Design review of an antibody Fv against a Streptomyces GntR family transcriptional regulator

Target sequence: MTRPSRAAIIERKIRSGEYPPGTRLPGELTMTHEHKVGPGTVRRALDILRDRGLVVTVRARGSFVYDPLPPAPEM

Starting Fv: VH: EVHLQQSGPELVKPGASVKMSCKTSGYPFDRYPIHWMKQSHGKSLEWIGGILPALNDVTYNQKFKVRATLTVGRSSSTAYMDLRSLTSEDSAVYYCVRDKESSDYYDLVWGAGTTVTVSS VL: DIVLTQSPGSLTVSLGQRATISCRASESLISDGRNLLHWYQQKPGQSPKLLIYRASNLDFGIPARFNGSGSGTDFALTINPVEADDVATYFCQQDKSVPLTFGGGTKLEIK

Modelled complex:
């Protein structure tokens, strides 16, 4: 059984509304604590989500959930 | 390939306004901020502000907020800066910059700049 | 506003020698364990070119003779050995807080 990636876990939280569209994500340190992973893992997950159009990042202001959400990837 | 095409040089008189453009290609325009920078001849850079097209979110350097307006045309993938009430102090090169955050690198693409000359 | 103070304002070195440029911030640039200080090279008539990001990481394609060091408030860019192609103005820049700010620049010349 394959463990879901951190990006997939965060995407699930976005799509469930725990991180609502158009809102600011918690800071990287906060997410590191909440997800019980290292900061590098959170950062790489955010890279994946930015590349897939789920997250947008503004320097010195933070990361935001894109609105509207793109369709879920096919599986 | 990511490309930012800036509008041509402007020669204007004091008191005028100028609206310059930054047409982008090669990436999803809505997803990443565009920053605007000012560089007077022989001087360092000053950040004017940044705009995130997806959320129509604009942040200004307070120094420029009264006279600068950042907008986008999403259908044309173009960012704009309107600078009003020009003086000789506004003579500079103005750059647009696409900013893509990444954990492994710092991904910026600069336009070539728009030269504005304000002369009486 | 975070003030970045570069020194020297200009620097003349011999070809093949070492050049060191300093950047001092008015407050720590550490955020989430990273130093949010970047170095740019600018030649006349060109846009700035990123050399070093987050204090010490070389941008893609930048020669290893460029080196960034420092943390918190004190940072340095070292060029060793200096080559003719390095004649330019160098800037530090922070993105820890808005407004984003730049150092005043250092002109490097070869005698």
């Amino acid at each position: 059984m394959t463990r879901p990636s951190r990006a997939a876990i965060i995407e699930r939280k976005i799509r469930s509304g725990e991180y609502p569209p158009g809102t600011r994500l918690p800071g990287e340190l906060t997410m590191t604590h909440e997800h019980k992973v290292g900061p590098g893992t959170v950062r790489r997950a955010l890279d994946i989500l930015r590349d897939r159009g789920l997250v947008v990042t503004v320097r010195a202001r933070g990361s935001f959930v894109y609105d509207p959400l793109p369709p879920a990837p096919e599986m | 390939e990511v490309h930012l095409q800036q509008s041509g040089p402007e020669l204007v008189k004091p008191g005028a306004s100028v609206k310059m453009s930054c047409k982008t290609s090669g990436y999803p325009f809505d997803r990443y901020p565009i920053h605007w920078m000012k560089q007077s001849h022989g001087k360092s850079l000053e950040w004017i502000g940044g705009i995130l097209p997806a959320l129509n979110d604009v942040t200004y350097n307070q120094k420029f907020k009264v006279r600068a307006t950042l907008t986008v045309g999403r259908s044309s993938s173009t960012a704009y800066m309107d600078l009003r009430s020009l003086t000789s102090e506004d003579s500079a090169v103005y750059y647009c910059v696409r900013d893509k955050e990444s954990s492994d690198y710092y991904d910026l693409v600069w336009g070539a700049g728009t030269t504005v000359t304000v002369s009486s | 506003d975070i003030v970045l103070t570069q020194s020297p304002g200009s620097l003349t070195v011999s070809l093949g020698q070492r050049a060191t440029i300093s950047c001092r911030a008015s407050e720590s640039l550490i955020s989430d364990g990273r130093n949010l200080l970047h170095w740019y090279q600018q030649k006349p008539g060109q846009s700035p070119k990123l050399l070093i990001y987050r204090a010490s990481n070389l941008d893609f394609g930048i020669p290893a003779r460029f080196n960034g060091s420092g943390s918190g408030t004190d940072f340095a860019l070292t060029i060793n050995p200096v080559e003719a192609d390095d004649v330019a103005t160098y800037f530090c820049q922070q993105d820890k807080s808005v407004p984003l700010t730049f150092g005043g620049g250092t002109k490097l010349e070869i005698k």

Binder residues carry H: for the heavy chain or L: for the light chain, numbered sequentially along each; residues without a prefix are the target's. Nothing was measured for binding, and every structure and outcome here came from computational prediction.

The site combined charged helical residues (Glu28, Arg43, Asp47, Arg50, Asp51) with a strand and loop surface running from Val56 to Tyr66. In the starting model, CDR-L1 faced Glu28 and Arg43, and CDR-H2 covered Val56, Val58, Arg61 and Tyr66. CDR-H3 stretched from the helix bearing Asp47 to Arg59, which CDR-L3 also met. Each round was compared with the working design, meaning the best up to then.

Round 1 evaluated H:Glu101 to Val in CDR-H3 with L:Asp32 to Glu and L:Arg34 to Tyr in CDR-L1, and the result was a tighter predicted binder than the start. H:Val101 gave up a salt bridge with Arg59 but still rested on Thr57. The longer L:Glu32 reached Gly27 and Leu29 and hydrogen-bonded to the backbone of Glu28 and Leu29. L:Tyr34 sacrificed a salt bridge with Glu28 but replaced a like-charge encounter with Arg43 by a hydrogen bond. The pose also shifted, bringing H:Leu55 onto Gly22 and Asp67, so no single swap could take the credit. All three were carried forward.

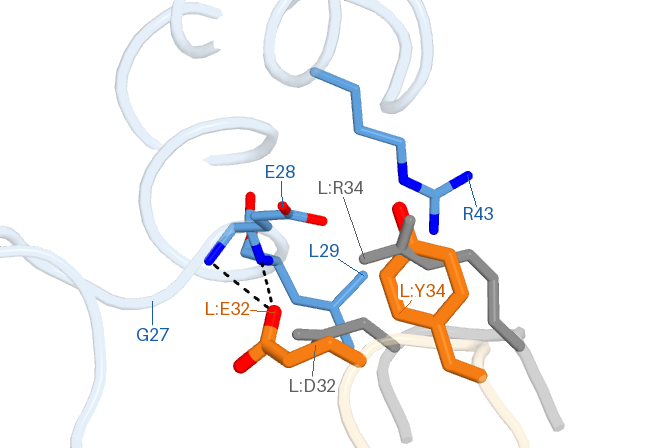
L:Asp32 to Glu and L:Arg34 to Tyr beside Gly27, Glu28, Leu29 and Arg43, with old side chains gray, new ones orange and target residues blue. Here and below, any dashes link polar atoms that lie close in one sampled model; only those that persist from model to model count as bonds in the text.

Round 2 set H:Leu108 to Met against the working design, and predicted binding was roughly a tie. This CDR-H3 position went from grazing Arg59 to packing against it, and H:Arg31 met Tyr66. The extra contact apparently added little, and the swap was not kept.

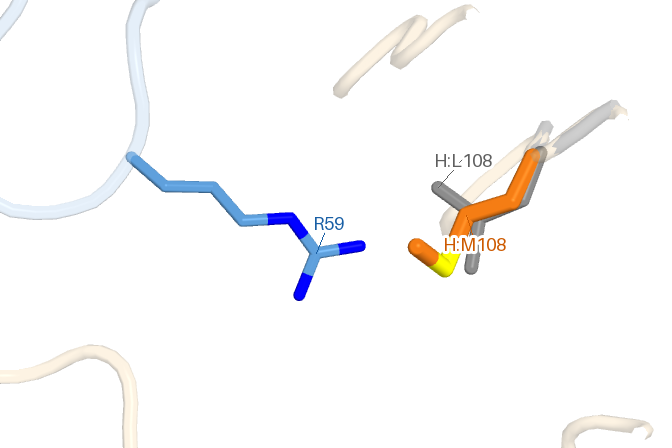
H:Leu108 to Met beside Arg59.

With H:Asp57 to Thr, L:Gly33 to Asp and L:Ser97 to Trp, the round 3 variant was predicted to grip the target far worse. It could not be placed reliably, leaving only the old contacts to interpret. H:Asp57 in CDR-H2 had formed a salt bridge with Arg61, which neutral threonine cannot do. L:Gly33 had no consistent contact, and L:Ser97 only brushed Ala60, where tryptophan might have been crowded. None was retained.

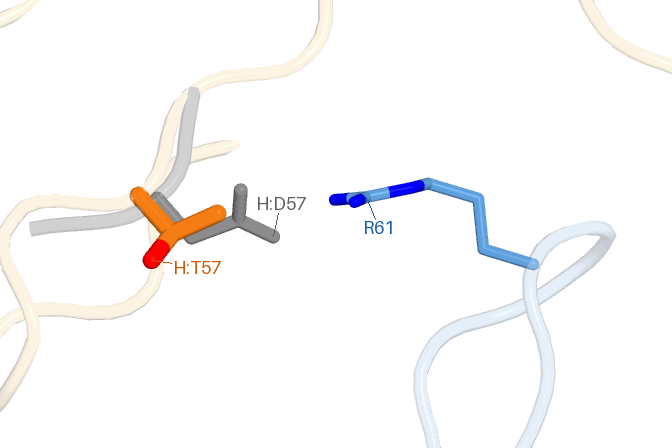
H:Asp57 to Thr near Arg61, with the variant laid onto the earlier pose.

Round 4 paired H:Tyr106 to Leu with H:Leu108 to Met, and the predicted consequence for complex formation was a gain. Leucine packed on Arg59 as tyrosine had, methionine only skimmed it, and H:Arg31 lost its hydrogen bond to the Asp51 backbone, so the contacts did not explain the gain. Since methionine alone had changed little, H:Leu106 was the likelier cause, alone or through the pairing. Both entered the working design.

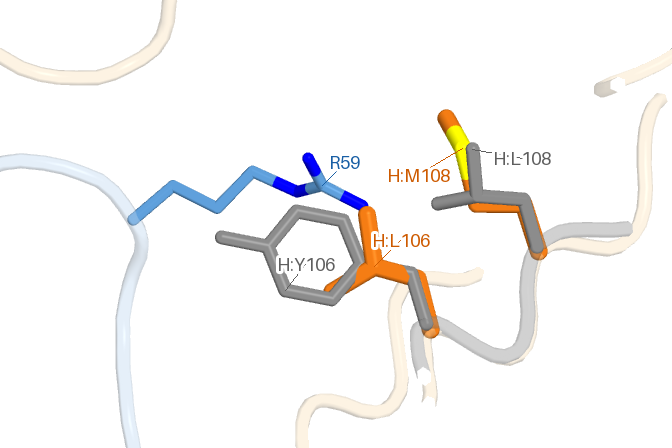
H:Tyr106 to Leu and H:Leu108 to Met around Arg59.

In round 5, H:Leu52 to Thr, H:Asp99 to Tyr and L:His38 to Tyr severely undermined the modelled interaction. No dependable pose emerged. The swaps shortened a hydrophobic side chain that had lain on Val56, removed a carboxylate paired with Arg59, and enlarged a residue at the fringe of that same arginine. Any could have contributed, and all were dropped.

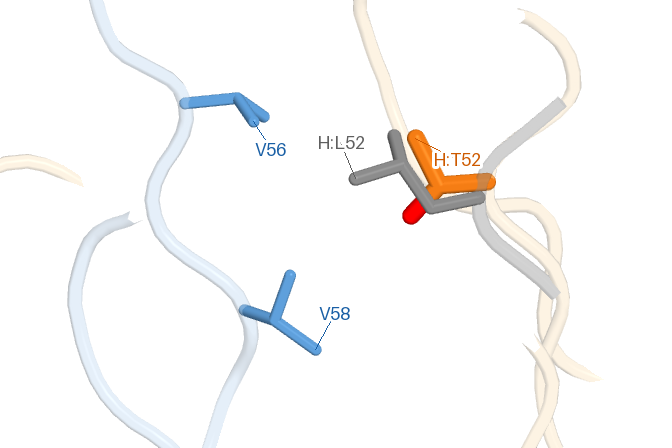
H:Leu52 to Thr near Val56 and Val58, with the variant laid onto the earlier pose.

Round 6 tried H:Leu106 to Val, and the predicted interaction suffered. Valine still packed on Arg59, H:Val101 joined it, and H:Arg31 recovered its bond to Asp51, so no lost contact accounted for the result. Leucine may simply have fitted the arginine better than either short, branched valine or bulky tyrosine. It stayed.

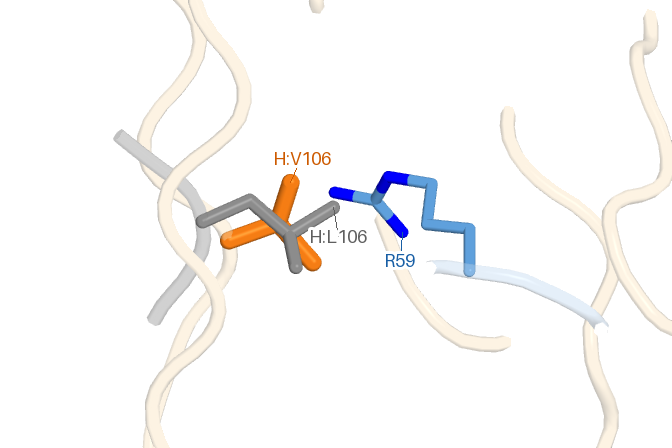
H:Leu106 to Val beside Arg59.

Round 7 evaluated H:Ser102 to Leu, L:Glu32 to Met and L:Tyr34 to Phe, giving a much looser predicted binder. H:Leu102 packed on Arg50, which serine had hardly reached. L:Met32 lost the hydrogen bonds to the Glu28 and Leu29 backbone, while L:Phe34 lacked the hydroxyl that by then bonded to both Glu28 and Arg43. Nonpolar packing seemed a poor substitute for these bonds, although the heavy-chain swap may also have hurt. The set was discarded.

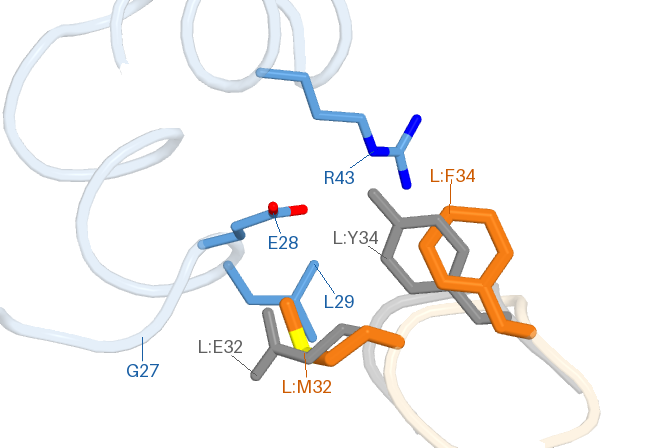
L:Glu32 to Met and L:Tyr34 to Phe beside Gly27, Glu28, Leu29 and Arg43.

Round 8 compared H:Met108 to Leu plus L:Tyr34 to Arg with the working design, which held the predicted advantage. Arginine lost tyrosine's hydrogen bonds and again put positive charge beside Arg43, this time without a salt bridge to Glu28. Position H:108 remained marginal, while H:Leu106 slipped off Arg59 and L:Asp95 lost a backbone hydrogen bond with Ala60. Repulsion was a plausible cause, though not isolated, and neither reversion was kept.

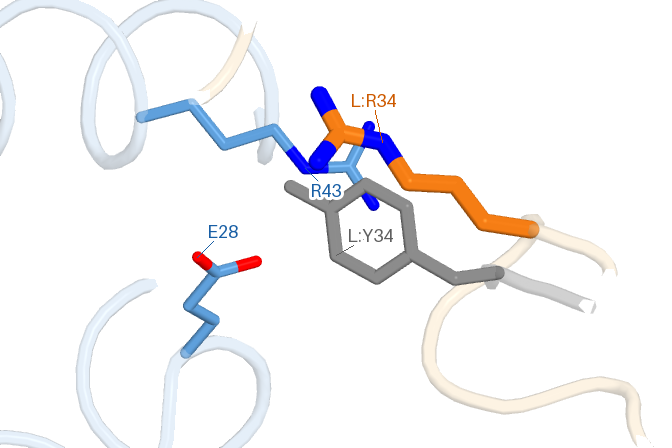
L:Tyr34 to Arg beside Glu28 and Arg43.

With H:Phe29 to Ile, the round 9 variant was predicted to grip the target better. Neither side chain made lasting contact with the target. However, nearby H:Arg31 gained hydrogen bonds to the backbone of Arg50 and Asp51 while leaving Gly53, and H:Leu55 left Gly22. The smaller residue probably acted indirectly, by changing how CDR-H1 sat. This became the working design.

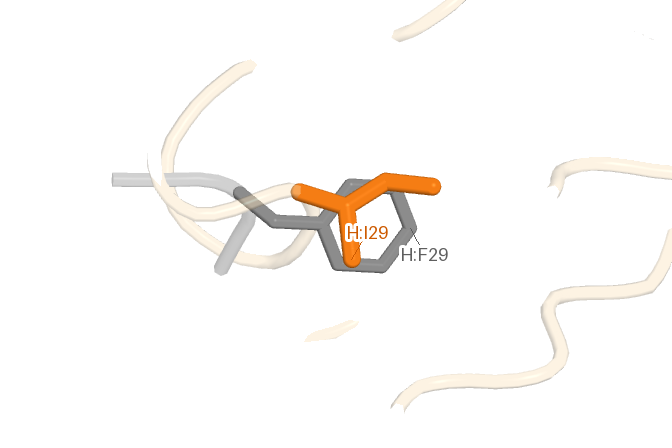
H:Phe29 to Ile, with no target residue close enough to be drawn.

Round 10 made the single swap H:Ser102 to Asp, and the predicted consequence for the complex was a large loss. The model found no convincing placement. Serine had sat lightly against Asp47 and Arg50, and a carboxylate there may have been repelled by Asp47 or lacked room. Serine was retained.

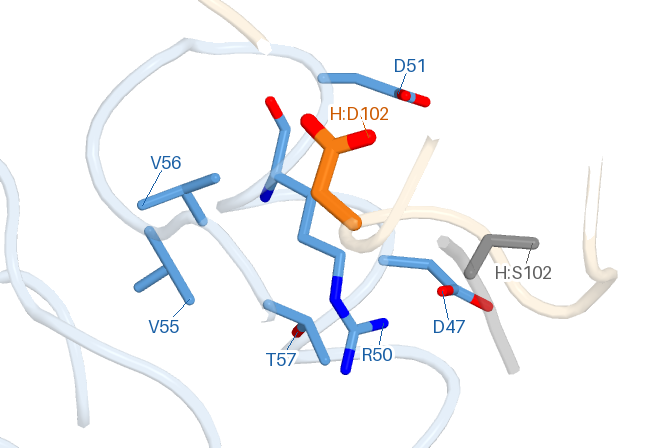
H:Ser102 to Asp near Asp47, Arg50, Asp51 and Thr57, with the variant laid onto the earlier pose.

In round 11, H:Ser103 to Met and H:Tyr105 to Phe greatly weakened the predicted interaction. Serine had packed on Arg43 and hydrogen-bonded to Asp47 through both backbone and side chain. Methionine lay against Glu28 and Arg43 with no bond to Asp47, and H:Phe105 lost tyrosine's faint contact with Asp51. Backbone hydrogen bonds from H:Arg31 to Arg50 and between L:Glu32 and Arg43 also disappeared. Losing the Asp47 anchor seemed the likeliest cause, and both swaps were dropped.

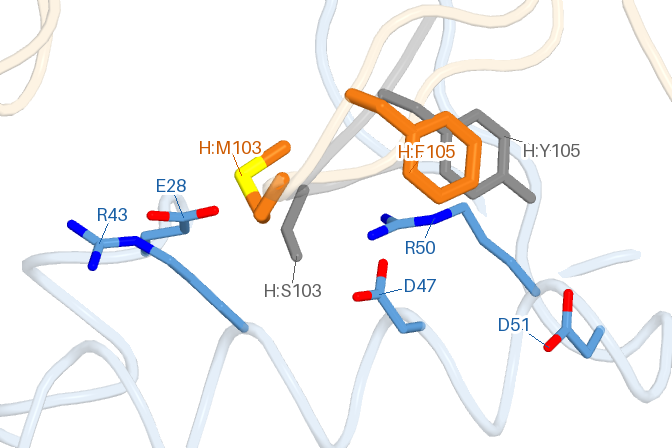
H:Ser103 to Met and H:Tyr105 to Phe among Glu28, Arg43, Asp47, Arg50 and Asp51.

Round 12 combined H:Val101 to Met, H:Ser103 to Val and L:Leu100 to Gly, and the modelled interaction suffered badly. The pose was too uncertain to read. H:Val101 had rested on Thr57 and Arg59, and L:Leu100 in CDR-L3 had also lined Arg59. The variant thus altered the packing around that arginine while removing the hydroxyl facing Asp47, and the effects could not be separated. Nothing was carried forward.

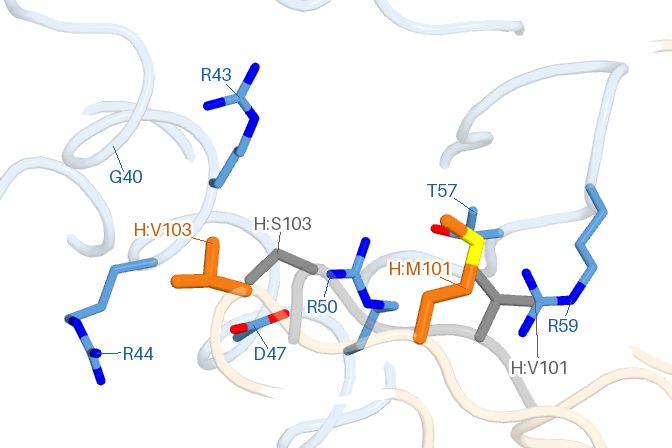
H:Ser103 to Val and H:Val101 to Met near Arg43, Asp47, Arg50, Thr57 and Arg59.

Round 13 evaluated H:Asp99 to Asn alone, which gave a far looser predicted binder. No trustworthy complex was modelled. Asparagine has nearly the shape of aspartate without its charge, so the salt bridge with Arg59 was probably essential, consistent with the tyrosine variant in round 5. Aspartate stayed.

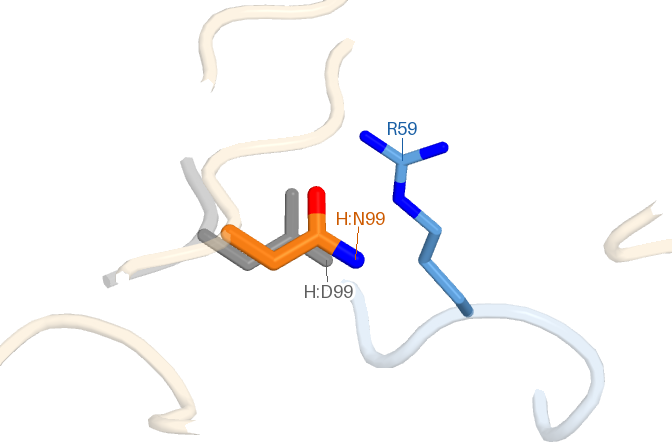
H:Asp99 to Asn near Arg59, with the variant laid onto the earlier pose.

Round 14 set H:Tyr32 to Ile, H:Val101 to Gly and H:Tyr105 to Trp against the working design, which kept a wide predicted advantage. The variant adopted a different pose. H:Gly101 offered no side chain to Thr57 and Arg59 and merely brushed Arg43, while the tyrosines' light contacts with Val56 and Asp51 vanished. Lost packing or a more flexible CDR-H3 might have unseated the binder. The swaps were set aside.

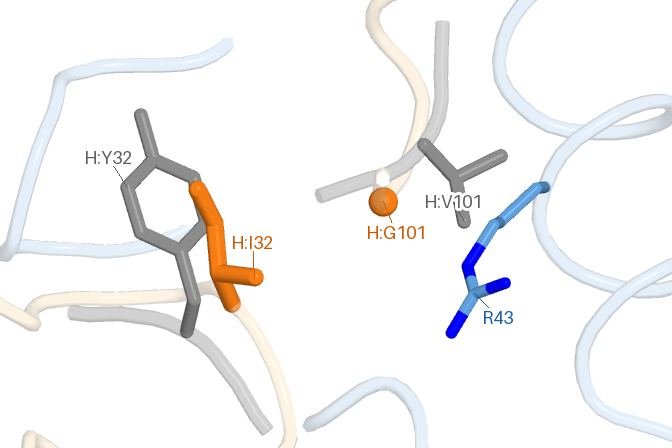
H:Val101 to Gly and H:Tyr32 to Ile with Arg43, the old binder laid onto the new pose.

With H:Ser102 to Val, H:Ser103 to Arg and L:Val98 to Phe, the round 15 variant had a much poorer predicted grip. Its position on the target was unresolved. Arginine could in principle pair with Asp47, but it also brought bulk and positive charge toward Arg43. Valine enlarged the neighboring serine position, and phenylalanine replaced a residue that had packed on Arg61. Crowding was a reasonable guess, and none was adopted.

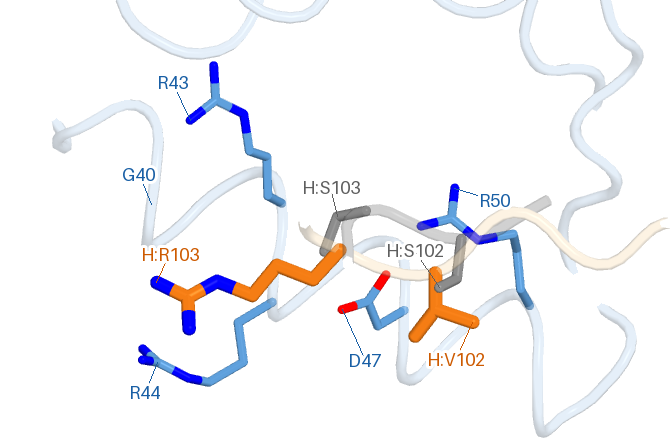
H:Ser103 to Arg and H:Ser102 to Val near Arg43, Arg44, Asp47 and Arg50.

Round 16 tested H:Asp30 to Gly, and the prediction for complex formation showed little difference. This CDR-H1 aspartate had only grazed Tyr66. That contact disappeared, as did the packing of H:Leu55 on Asp67, suggesting that neither mattered much. The working design was unchanged.

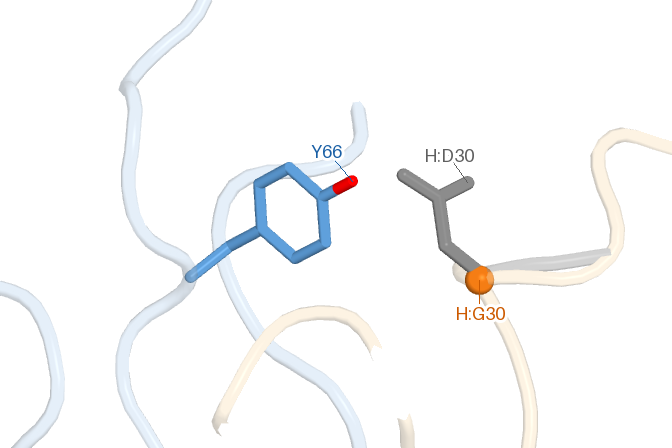
H:Asp30 to Gly near Tyr66.

In round 17, H:Ala54 to Phe, H:Asp104 to His and L:Gly33 to Asp reinforced the predicted interaction. Where alanine had touched only Tyr66, phenylalanine spread across Val56, Val65, Tyr66 and Asp67, and neighboring H:Leu52 added packing on Val58 and Phe64. Histidine replaced a negative charge near Asp47 with a hydrogen bond to it. L:Asp33 stayed peripheral, near Leu29 and Arg43, and its tolerance here suggested that it had not been the main problem in round 3. Broader packing and relieved repulsion both plausibly helped, and all three swaps were kept.

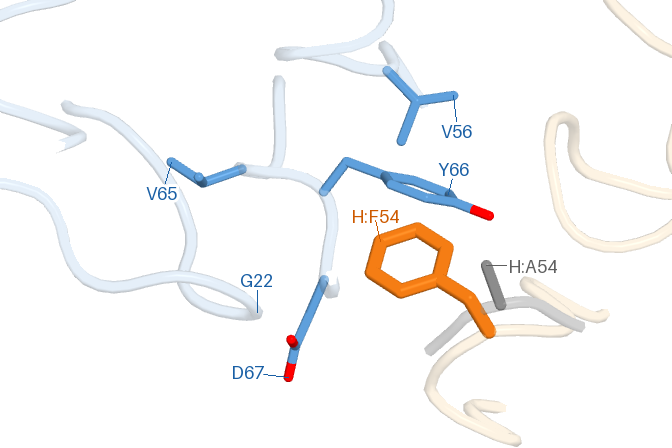
H:Ala54 to Phe beside Gly22, Val56, Val65, Tyr66 and Asp67.

The round 17 variant was the best overall, with a confidently modelled interface and far better predicted binding than the start. It combined the swaps from rounds 1, 4, 9 and 17.

Final Fv: VH: EVHLQQSGPELVKPGASVKMSCKTSGYPIDRYPIHWMKQSHGKSLEWIGGILPFLNDVTYNQKFKVRATLTVGRSSSTAYMDLRSLTSEDSAVYYCVRDKVSSHYLDMVWGAGTTVTVSS VL: DIVLTQSPGSLTVSLGQRATISCRASESLISEDYNLLHWYQQKPGQSPKLLIYRASNLDFGIPARFNGSGSGTDFALTINPVEADDVATYFCQQDKSVPLTFGGGTKLEIK

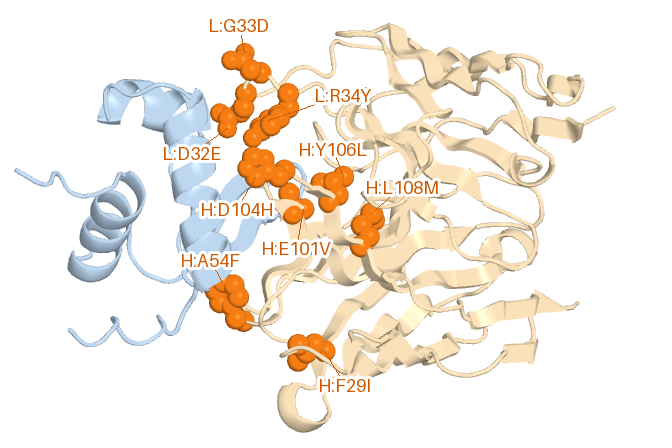
The whole final complex, with the target pale blue, the binder pale orange and side chains that differ from the start as orange spheres.

Around Arg59, the predictions favored a negative charge at H:99, where even asparagine was not tolerated, and leucine over valine at H:106. L:Asp95 supplied further charge pairing, and H:Met108 and L:Leu100 added packing, with H:Val101 on nearby Thr57. At Asp47 they favored small serines at H:102 and H:103 and a hydrogen-bonding histidine at H:104. Every variant that replaced either serine fared much worse, although only aspartate at H:102 was tested alone.

On the evidence of combined swaps, the predictions also favored glutamate at L:32 to reach the backbone of Glu28 and Leu29, tyrosine at L:34 to bond with Glu28 and Arg43, and aspartate at H:57 opposite Arg61. The hydrophobic patch of Val56, Val58, Phe64, Val65 and Tyr66 suited leucine at H:52 and an aromatic ring at H:54, while isoleucine at H:29 appeared to help indirectly. The changes to avoid, by these models, were neutralizing the partners of Arg59 and Arg61 at H:99 and H:57, adding acid beside Asp47 or positive charge beside Arg43, and trading the hydrogen bonds of CDR-L1 or H:Ser103 for nonpolar bulk.